Side-chain swaps in an antibody against a Sphingomonadaceae nuclease homologue

Target, a nuclease homologue from Sphingomonadaceae (residues unprefixed): MLATLTCLAIALHDVDTLRCASGERIRLAGIGATEMDGRPRSDQPGVAGDPYRQRRQMAETAIGAGIGADGRGTTLWFVAPVRLSCRPVSISYGRVVAWCARPDGRDLSCAAIAADVARRWPRYDPAGRLRACLPRRRS

Starting antibody Fv (heavy chain H: and light chain L:, each numbered sequentially): VH: QVQLVQSGAEVKKPGASVKVSCKASGYTFTRSASHWVRQAPGQGLEWMGYIPPGDGDTKYNEKFKGKATMTSDTSASTAYMELSSLRSDDTAVYYCARYIFGPNFKFDYWGQGTTVTVSS VL: DIVMTQSPSTLSASVGDRVTITCKASQSIDGVLAWYQQKPGKAPKLLISDASKLQSGVPSRFSGSGSGTEFTLTISSLQPDDFATYFCQQLLSGTFTFGQGTKLEIK

This is the structural model for those sequences.
Amino acid sequence: MLATLTCLAIALHDVDTLRCASGERIRLAGIGATEMDGRPRSDQPGVAGDPYRQRRQMAETAIGAGIGADGRGTTLWFVAPVRLSCRPVSISYGRVVAWCARPDGRDLSCAAIAADVARRWPRYDPAGRLRACLPRRRS
Amino acid sequence: QVQLVQSGAEVKKPGASVKVSCKASGYTFTRSASHWVRQAPGQGLEWMGYIPPGDGDTKYNEKFKGKATMTSDTSASTAYMELSSLRSDDTAVYYCARYIFGPNFKFDYWGQGTTVTVSS
Amino acid sequence: DIVMTQSPSTLSASVGDRVTITCKASQSIDGVLAWYQQKPGKAPKLLISDASKLQSGVPSRFSGSGSGTEFTLTISSLQPDDFATYFCQQLLSGTFTFGQGTKLEIK
């Protein structure tokens, strides 16, 4: 079991990939999202729509971060770091795959589903941790 | 070279408004946020808010919502802050500062300050 | 909001002295803290970011340390140019709170 780590999250590369101040890249476990190029991946679930709008929604709603800089073809930078507690499960493609929680204890993978910017990926959530996480209606 | 040059000192009557400018040079204005910080006479520094150029969100310190309005003109590389309904306790020096987003968050360059004096 | 409390409020010292200014945060800010120097009539000048990272052009007699809730700024051998007010600032929360300042007076 990999040790729990603190991520001072400073940026989003896409809905499921964070950058920590330490230089670590975190891939949020158990979810799939639309890639920034908009192209589907074979078995990766996602939410239809503009991935740049989804990334902004991820920052504002799921993470609760202020947006300092955002734009097409760029990383979304937070205005200030957000402290996250992460429990790593693996390393994949230079990223730490982890379950991360906000200081209030809310799981970010679940929050992303609730914000309707990601979907549970059953292949990567075999324990069913996210099974009760459902998109909420937004007006 | 990075520079932030602010507009000159202002003397205003109560009830008036003032708009302070902060012209940036020596860096890519559209990739940095401009923050505003106030310092009342003999007092410490107080963060007022920021406006990023581009697609970032303007954010205000709750204390200054309704008092301050922050805007920018990216073609002129200039940030603005307007103070409305001026009162004597709005007398202060107002600074703009360049804010660096991560990984090393900091206010690395500051304007020279704009003194706003509110008196009858 | 995270409250930043500096001590002392005023410090008198002689040229050549080692001085230490303390900043306490009301909750952990990890290491997301900056130190500024401000001389009368001038804008603040960044000295240290991330609690301990000395900015380019700042004399090496300045150093910063600490993490969590307690931080210090140290000047190892006070020079006449160091007469100023010093501020700490937290940048972890999106409210960017400053300490109230420490006025360093040279005897």

Every structure and binding outcome here comes from computation, not experiment.

1. Does H:D55→K/H:D57→G/L:F96→Y compromise binding relative to the starting design? Prediction: Yes, it does, so the starting design stays. In CDR-H2, H:D55 hydrogen-bonds through its backbone to target R56, and H:D57 forms a salt bridge with it, while L:F96 in CDR-L3 grazes V79 and A80. The mutant cannot be placed reliably. Removing negative charges and adding lysine beside an arginine may hurt, though no swap is tested alone.

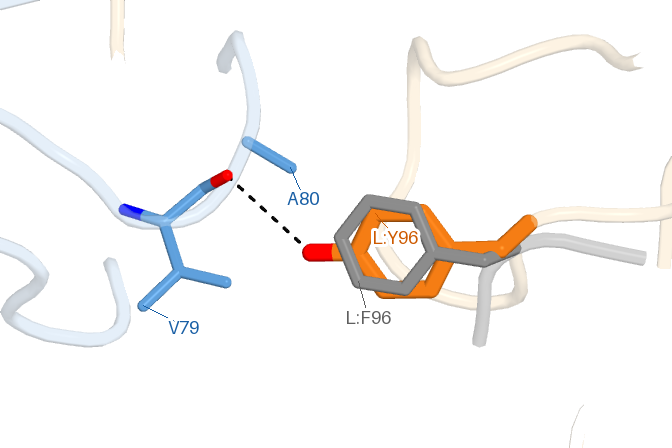
L:F96→Y beside V79 and A80, with the old side chain gray, the new one orange and target residues blue. Dashes in these pictures mark polar contacts in a single prediction; only those that persist from model to model count as bonds in the text.

2. Would L:I29→E tighten or loosen the grip on the target? Prediction: Loosen it, and the swap is dropped. L:I29 in CDR-L1 only brushes R83. Glutamate might seem a natural partner for that arginine, but no dependable binding arrangement emerges. Perhaps the isoleucine supports the loop from which L:S28 and L:D30 reach R83.

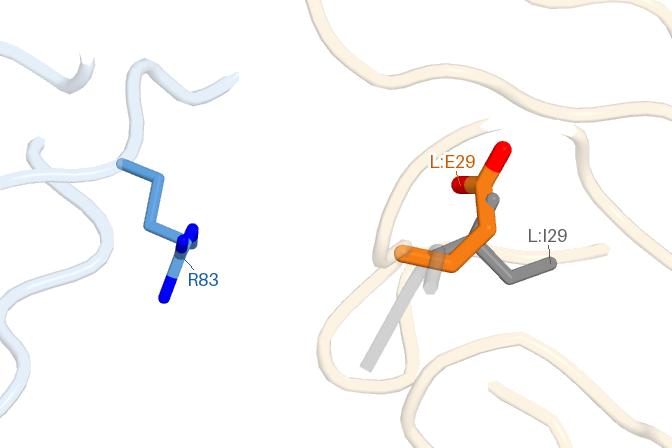
L:I29→E beside target R83.

3. Is the H:G56→Y/H:F101→T/H:F105→I mutant expected to keep, gain or lose binding? Prediction: Likely to lose a great deal, so it is set aside. H:G56 skims R56 and I67. In CDR-H3, H:F101 lies against G68, W77 and V79, and H:F105 against I10, A80 and P81. The mutant's contacts are uncertain. Smaller side chains may cover this nonpolar surface poorly, although the added tyrosine could also contribute.

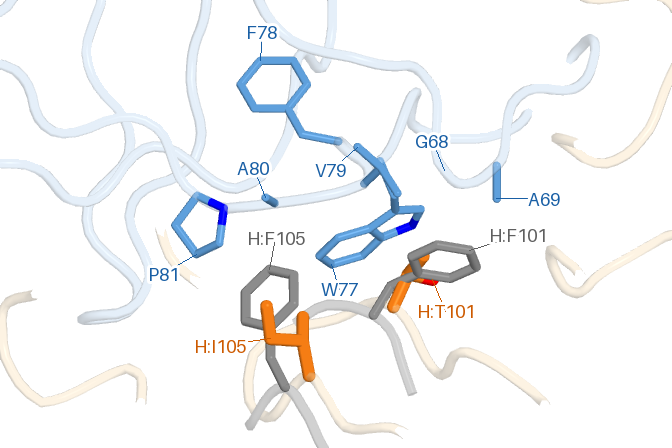
H:F101→T/H:F105→I with target G68, A69 and W77 through P81.

4. Quick question: does H:G56→L make the antibody bind better? Prediction: No, binding stays about the same, and glycine remains. Leucine rests on R56, I67 and A69, where glycine makes little contact. H:D55 trades its backbone hydrogen bond to R56 for a salt bridge, and the backbones of L:S93 and P81 form a hydrogen bond. These added contacts bring no clear benefit.

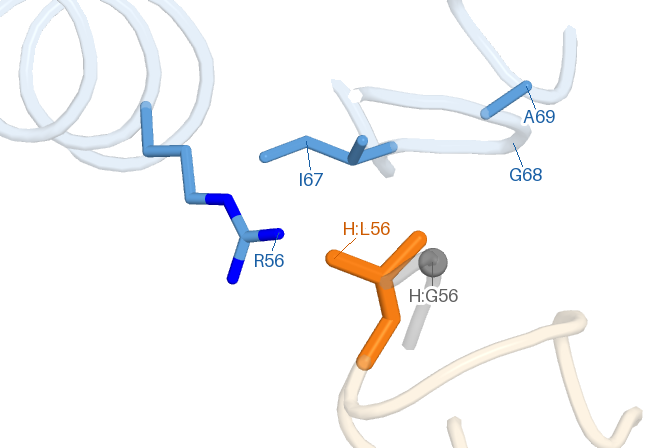
H:G56→L with target R56, I67, G68 and A69.

5. Does H:G102→F/L:D30→N compromise binding relative to the best design so far? Prediction: Yes, severely, and neither swap is kept. H:G102 sits at the edge of I10 and W77, while L:D30 touches L8 and forms a salt bridge with R83. The mutant has no trustworthy placement. A large ring may crowd CDR-H3, and neutral asparagine gives up the charge pairing; either could matter.

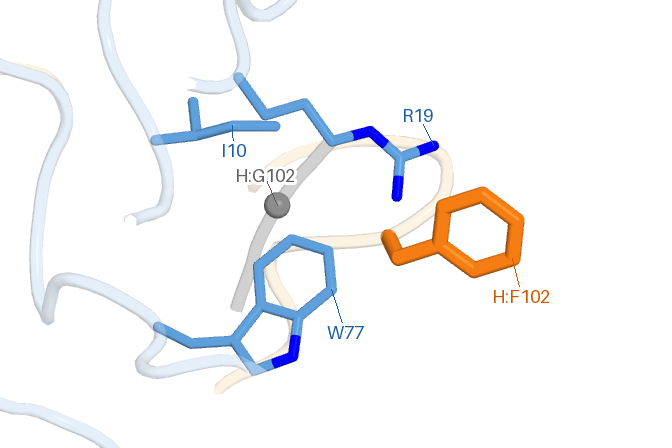
H:G102→F laid onto the earlier design's pose, with target I10, R19 and W77.

6. Would H:Y50→W/L:G94→L tighten or loosen the grip? Prediction: Loosen it greatly, so the starting design stands. H:Y50 in CDR-H2 leans on V79, and L:G94 in CDR-L3 just reaches A80. Where the mutant sits is unresolved. Both swaps add bulk beside the same target loop, which may leave too little room.

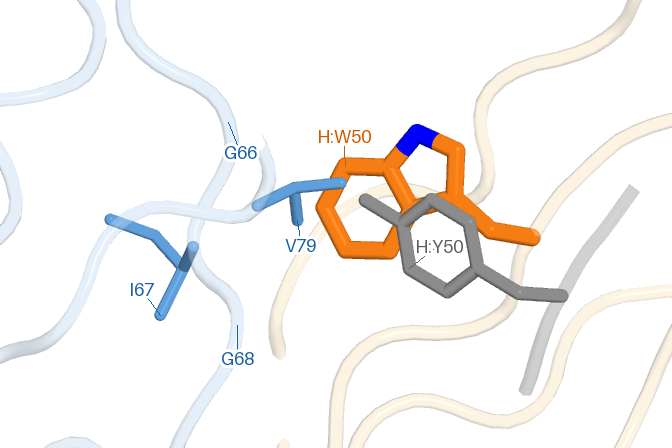
H:Y50→W with target G66, I67, G68 and V79.

7. Should we expect H:D57→S/H:F101→I to keep, gain or lose binding? Prediction: Likely to gain, making this the best design so far. H:S57 replaces the salt bridge to R56 with a hydrogen bond and removes a negative charge near E60. H:I101 retains G68 but gives up W77 and V79, while H:P103 picks up W77 and L:S93 bonds backbone to backbone with P81. Relief of charge repulsion is a plausible cause, though the swaps are not separated.

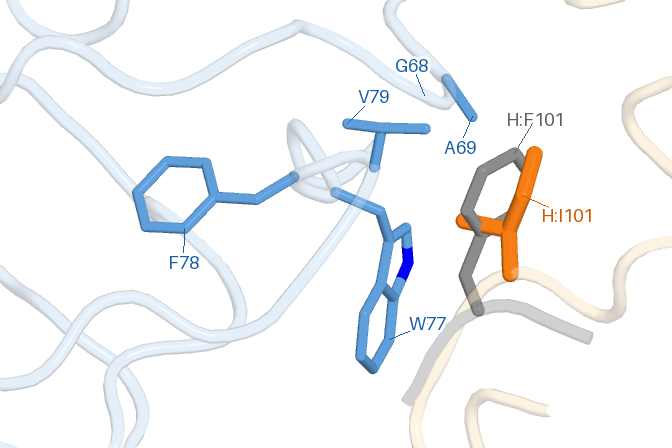
H:F101→I with target G68, A69, W77 and V79.

8. Quick question: does H:F105→V improve binding? Prediction: No, it binds far worse, and phenylalanine stays. The ring spans I10, V79, A80 and P81, whereas the valine mutant finds no convincing fit. This lone swap suggests that being hydrophobic is insufficient here: the side chain probably also needs reach.

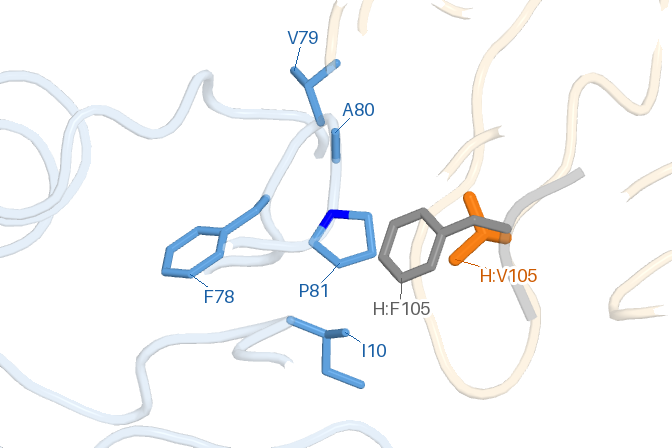
H:F105→V with target I10 and F78 through P81.

9. Does H:Y50→A/L:D30→E compromise binding relative to the best design so far? Prediction: Yes, badly, and both are discarded. Alanine loses the tyrosine's hold on V79, while glutamate preserves the L8 contact and R83 salt bridge but no longer nestles against R83. H:F105 also loses V79, and L:V32 and L:L92 leave P81, the latter meeting L8 instead. Eroded packing around V79 and P81 may explain the loss, with either swap potentially responsible.

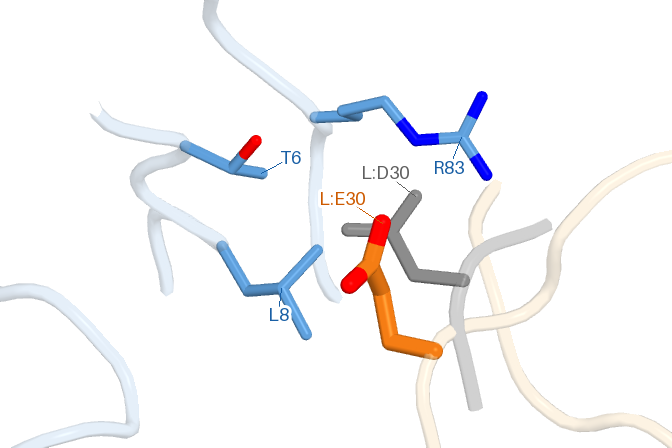
L:D30→E with target T6, L8 and R83.

10. Would H:Y99→Q tighten or loosen the grip? Prediction: Tighten it, and the swap is carried forward. At this CDR-H3 position, glutamine does what tyrosine does, touching V79 and hydrogen-bonding to its backbone. Elsewhere, H:P53 now meets G68 and L:F96 settles against V79. The slimmer side chain may let its neighbours approach while preserving the hydrogen bond.

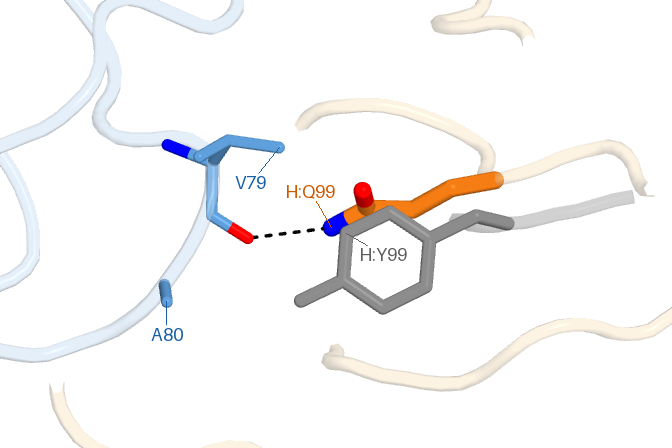
H:Y99→Q with target V79 and A80.

11. May I ask whether H:S57→D/H:Q99→L/H:I101→F is expected to keep, gain or lose binding? Prediction: Likely to lose, so none is adopted. H:S57, which now hydrogen-bonds to E60, gives way to a negative charge beside that glutamate. H:L99 touches V79 but lacks the bond to its backbone. H:F101 covers G68 and A69 in place of A69 and W77, and H:F105 gains F78. The polar losses plausibly outweigh any improved packing.

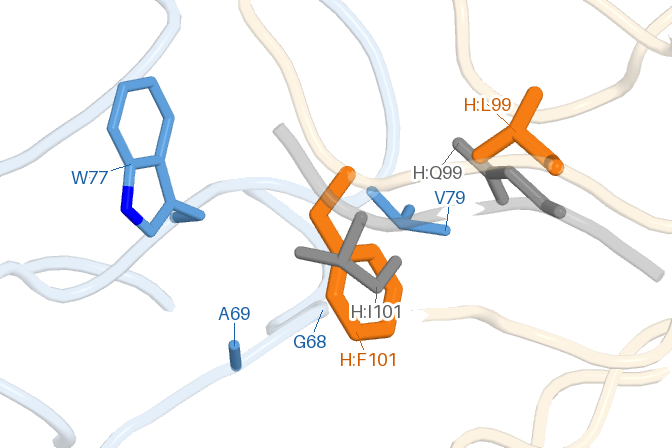
H:Q99→L/H:I101→F with target G68, A69, W77 and V79.

12. Quick question: does H:G56→F/H:I101→L/H:F105→M strengthen binding? Prediction: No, it stays about level, and the best design so far is unchanged. H:F56 adds packing against R56 and I67, H:L101 exchanges W77 for G68 and V79, and L:L92 reaches L8, but the H:S57 bond to E60 disappears. H:M105 keeps I10, A80 and P81 while losing V79. Methionine may have the reach that valine lacks, or the other swaps may offset its cost.

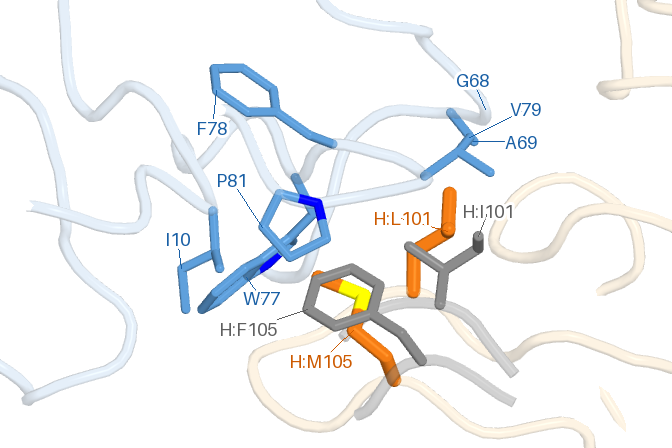
H:I101→L/H:F105→M with target I10, G68, A69, W77, V79 and P81.

13. Does H:D55→S/H:I101→F/L:L92→F compromise binding relative to the best design so far? Prediction: No, it is an improvement, and all three are kept. H:S55 hydrogen-bonds to R56, which the aspartate by now only grazes. H:F101 adds G68 to A69 and W77, although H:P53 loses G68. In CDR-L3, L:F92 leaves P81 for L8 and R83, and L:S28 gains a hydrogen bond to R83. Broad rings may suit exposed glycine backbone and arginine's flat face, but the credit belongs to the combination.

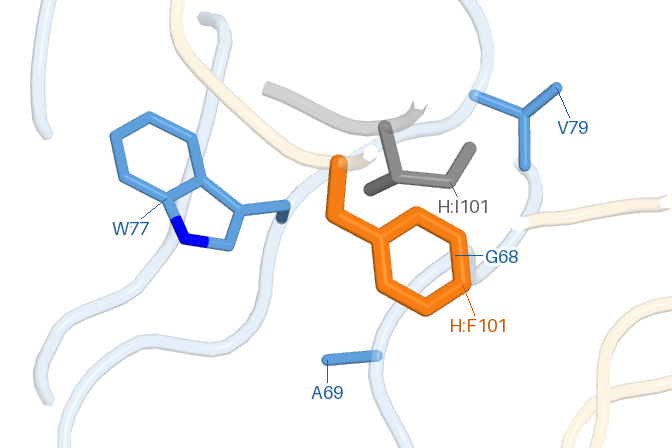
H:I101→F with target G68, A69, W77 and V79.

14. Would H:F105→Y/L:F96→Y tighten or loosen the grip? Prediction: Loosen it, so both phenylalanines remain. H:Y105 retains the ring's contacts and hydrogen-bonds to the F78 backbone. L:Y96 bonds to the V79 backbone but stops resting on V79 and A80, and H:S57 loses its bond to E60. The new bonds may not repay the lost contacts and the cost of stripping water from the hydroxyls.

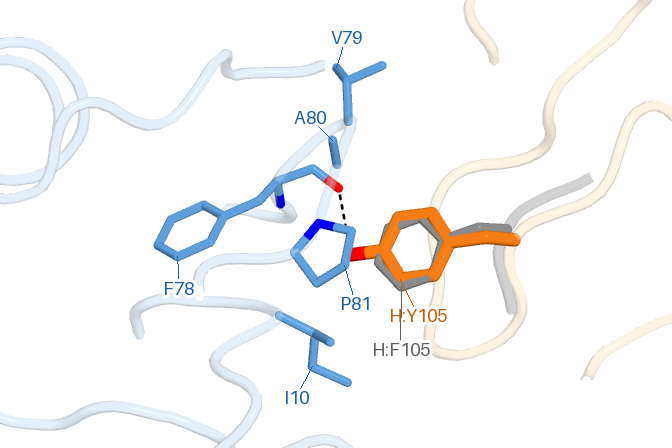
H:F105→Y with target I10 and F78 through P81.

15. Is H:G56→H expected to keep, gain or lose binding? Prediction: Likely to keep it, and the swap is not taken up. Glycine lightly touches E60 and I67, while histidine sits against I67. As with leucine, extra contact changes little, suggesting a tolerant position at the rim of the interface.

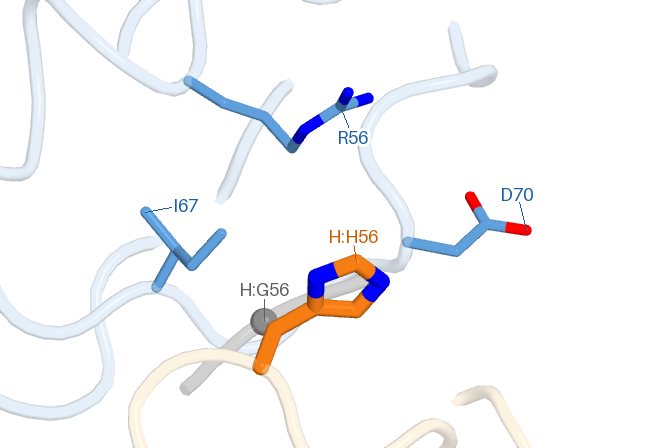
H:G56→H with target R56, I67 and D70.

16. Quick question: does H:G102→Q make the antibody bind better? Prediction: No, binding is much the same, so glycine stays. Either residue only skims W77. H:Y50 gains a hydrogen bond to the I67 backbone and H:F101 reaches V79, while H:P103 loses W77 and L:S28 loses its backbone bond to R83. These shifts may cancel, and glycine appears dispensable here.

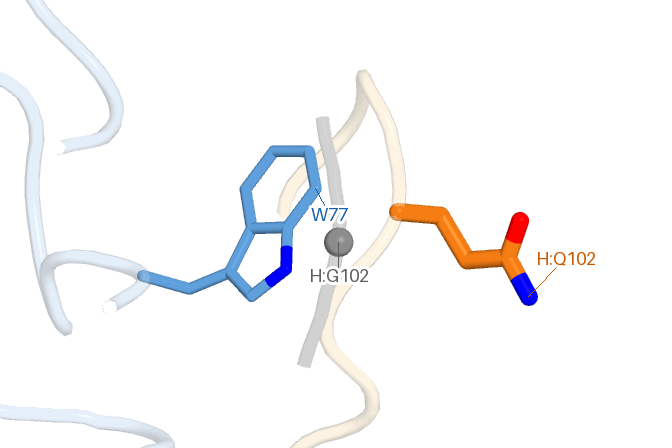
H:G102→Q beside target W77.

17. Does L:L91→P compromise binding relative to the best design so far? Prediction: Yes, it does, and leucine is retained. L:L91 in CDR-L3 brushes A80 and P81, whereas proline presses on P81, which L:F92 and L:S93 also now engage. However, H:F101 exchanges W77 for V79, and hydrogen bonds from H:S57 to E60 and L:S28 to R83 are lost. Proline's constrained backbone may reshape the loop and shift the wider interface.

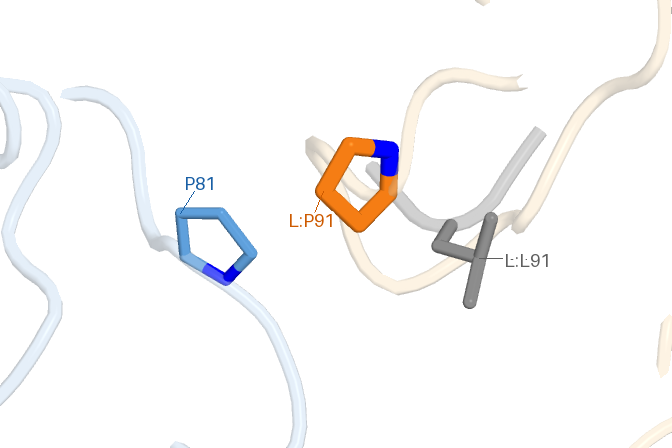
L:L91→P beside target P81.

The best design overall is mutant 13, which carries H:D55→S/H:D57→S/H:Y99→Q/L:L92→F relative to the start. It is predicted to bind far better than the starting antibody, with a confidently modelled interface.

Final sequence: VH: QVQLVQSGAEVKKPGASVKVSCKASGYTFTRSASHWVRQAPGQGLEWMGYIPPGSGSTKYNEKFKGKATMTSDTSASTAYMELSSLRSDDTAVYYCARQIFGPNFKFDYWGQGTTVTVSS VL: DIVMTQSPSTLSASVGDRVTITCKASQSIDGVLAWYQQKPGKAPKLLISDASKLQSGVPSRFSGSGSGTEFTLTISSLQPDDFATYFCQQLFSGTFTFGQGTKLEIK

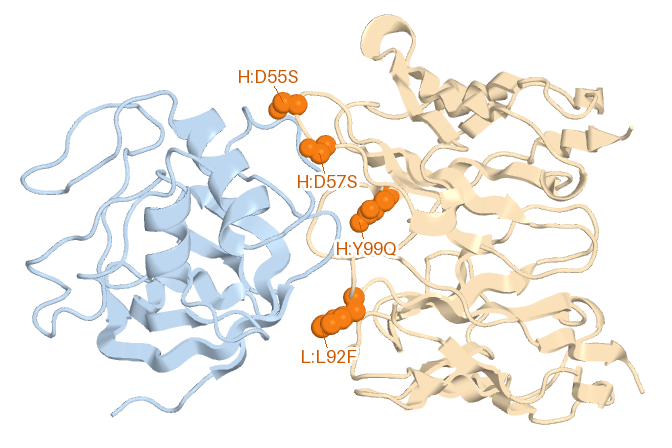
The whole final complex, with the target pale blue, the antibody pale orange and side chains that differ from the start as orange spheres.

What does this target want from a binder? The predictions favor nonpolar cover for V79, A80, P81 and nearby I10, supplied by the rings of H:F105, H:Y50 and L:F96, with glutamine at H:99 hydrogen-bonding to the V79 backbone. They favor a sizeable hydrophobic residue at H:101 against G68, A69 and W77, helped at W77 by H:P103. Near R56 and E60, the preferred combinations place small, neutral hydrogen-bonding residues at H:55 and H:57. Around R83, they join hydrogen bonds from L:S28 with a negative charge at L:30 and a ring at L:92.

The predictions disfavor valine at H:105, glutamate at L:29 and proline at L:91. Less certainly, since those swaps come in groups, they discourage alanine or tryptophan at H:50, a negative charge beside E60, and hydroxyls on H:F105 and L:F96. Added bulk at H:56 is tolerated but brings no expected gain in binding.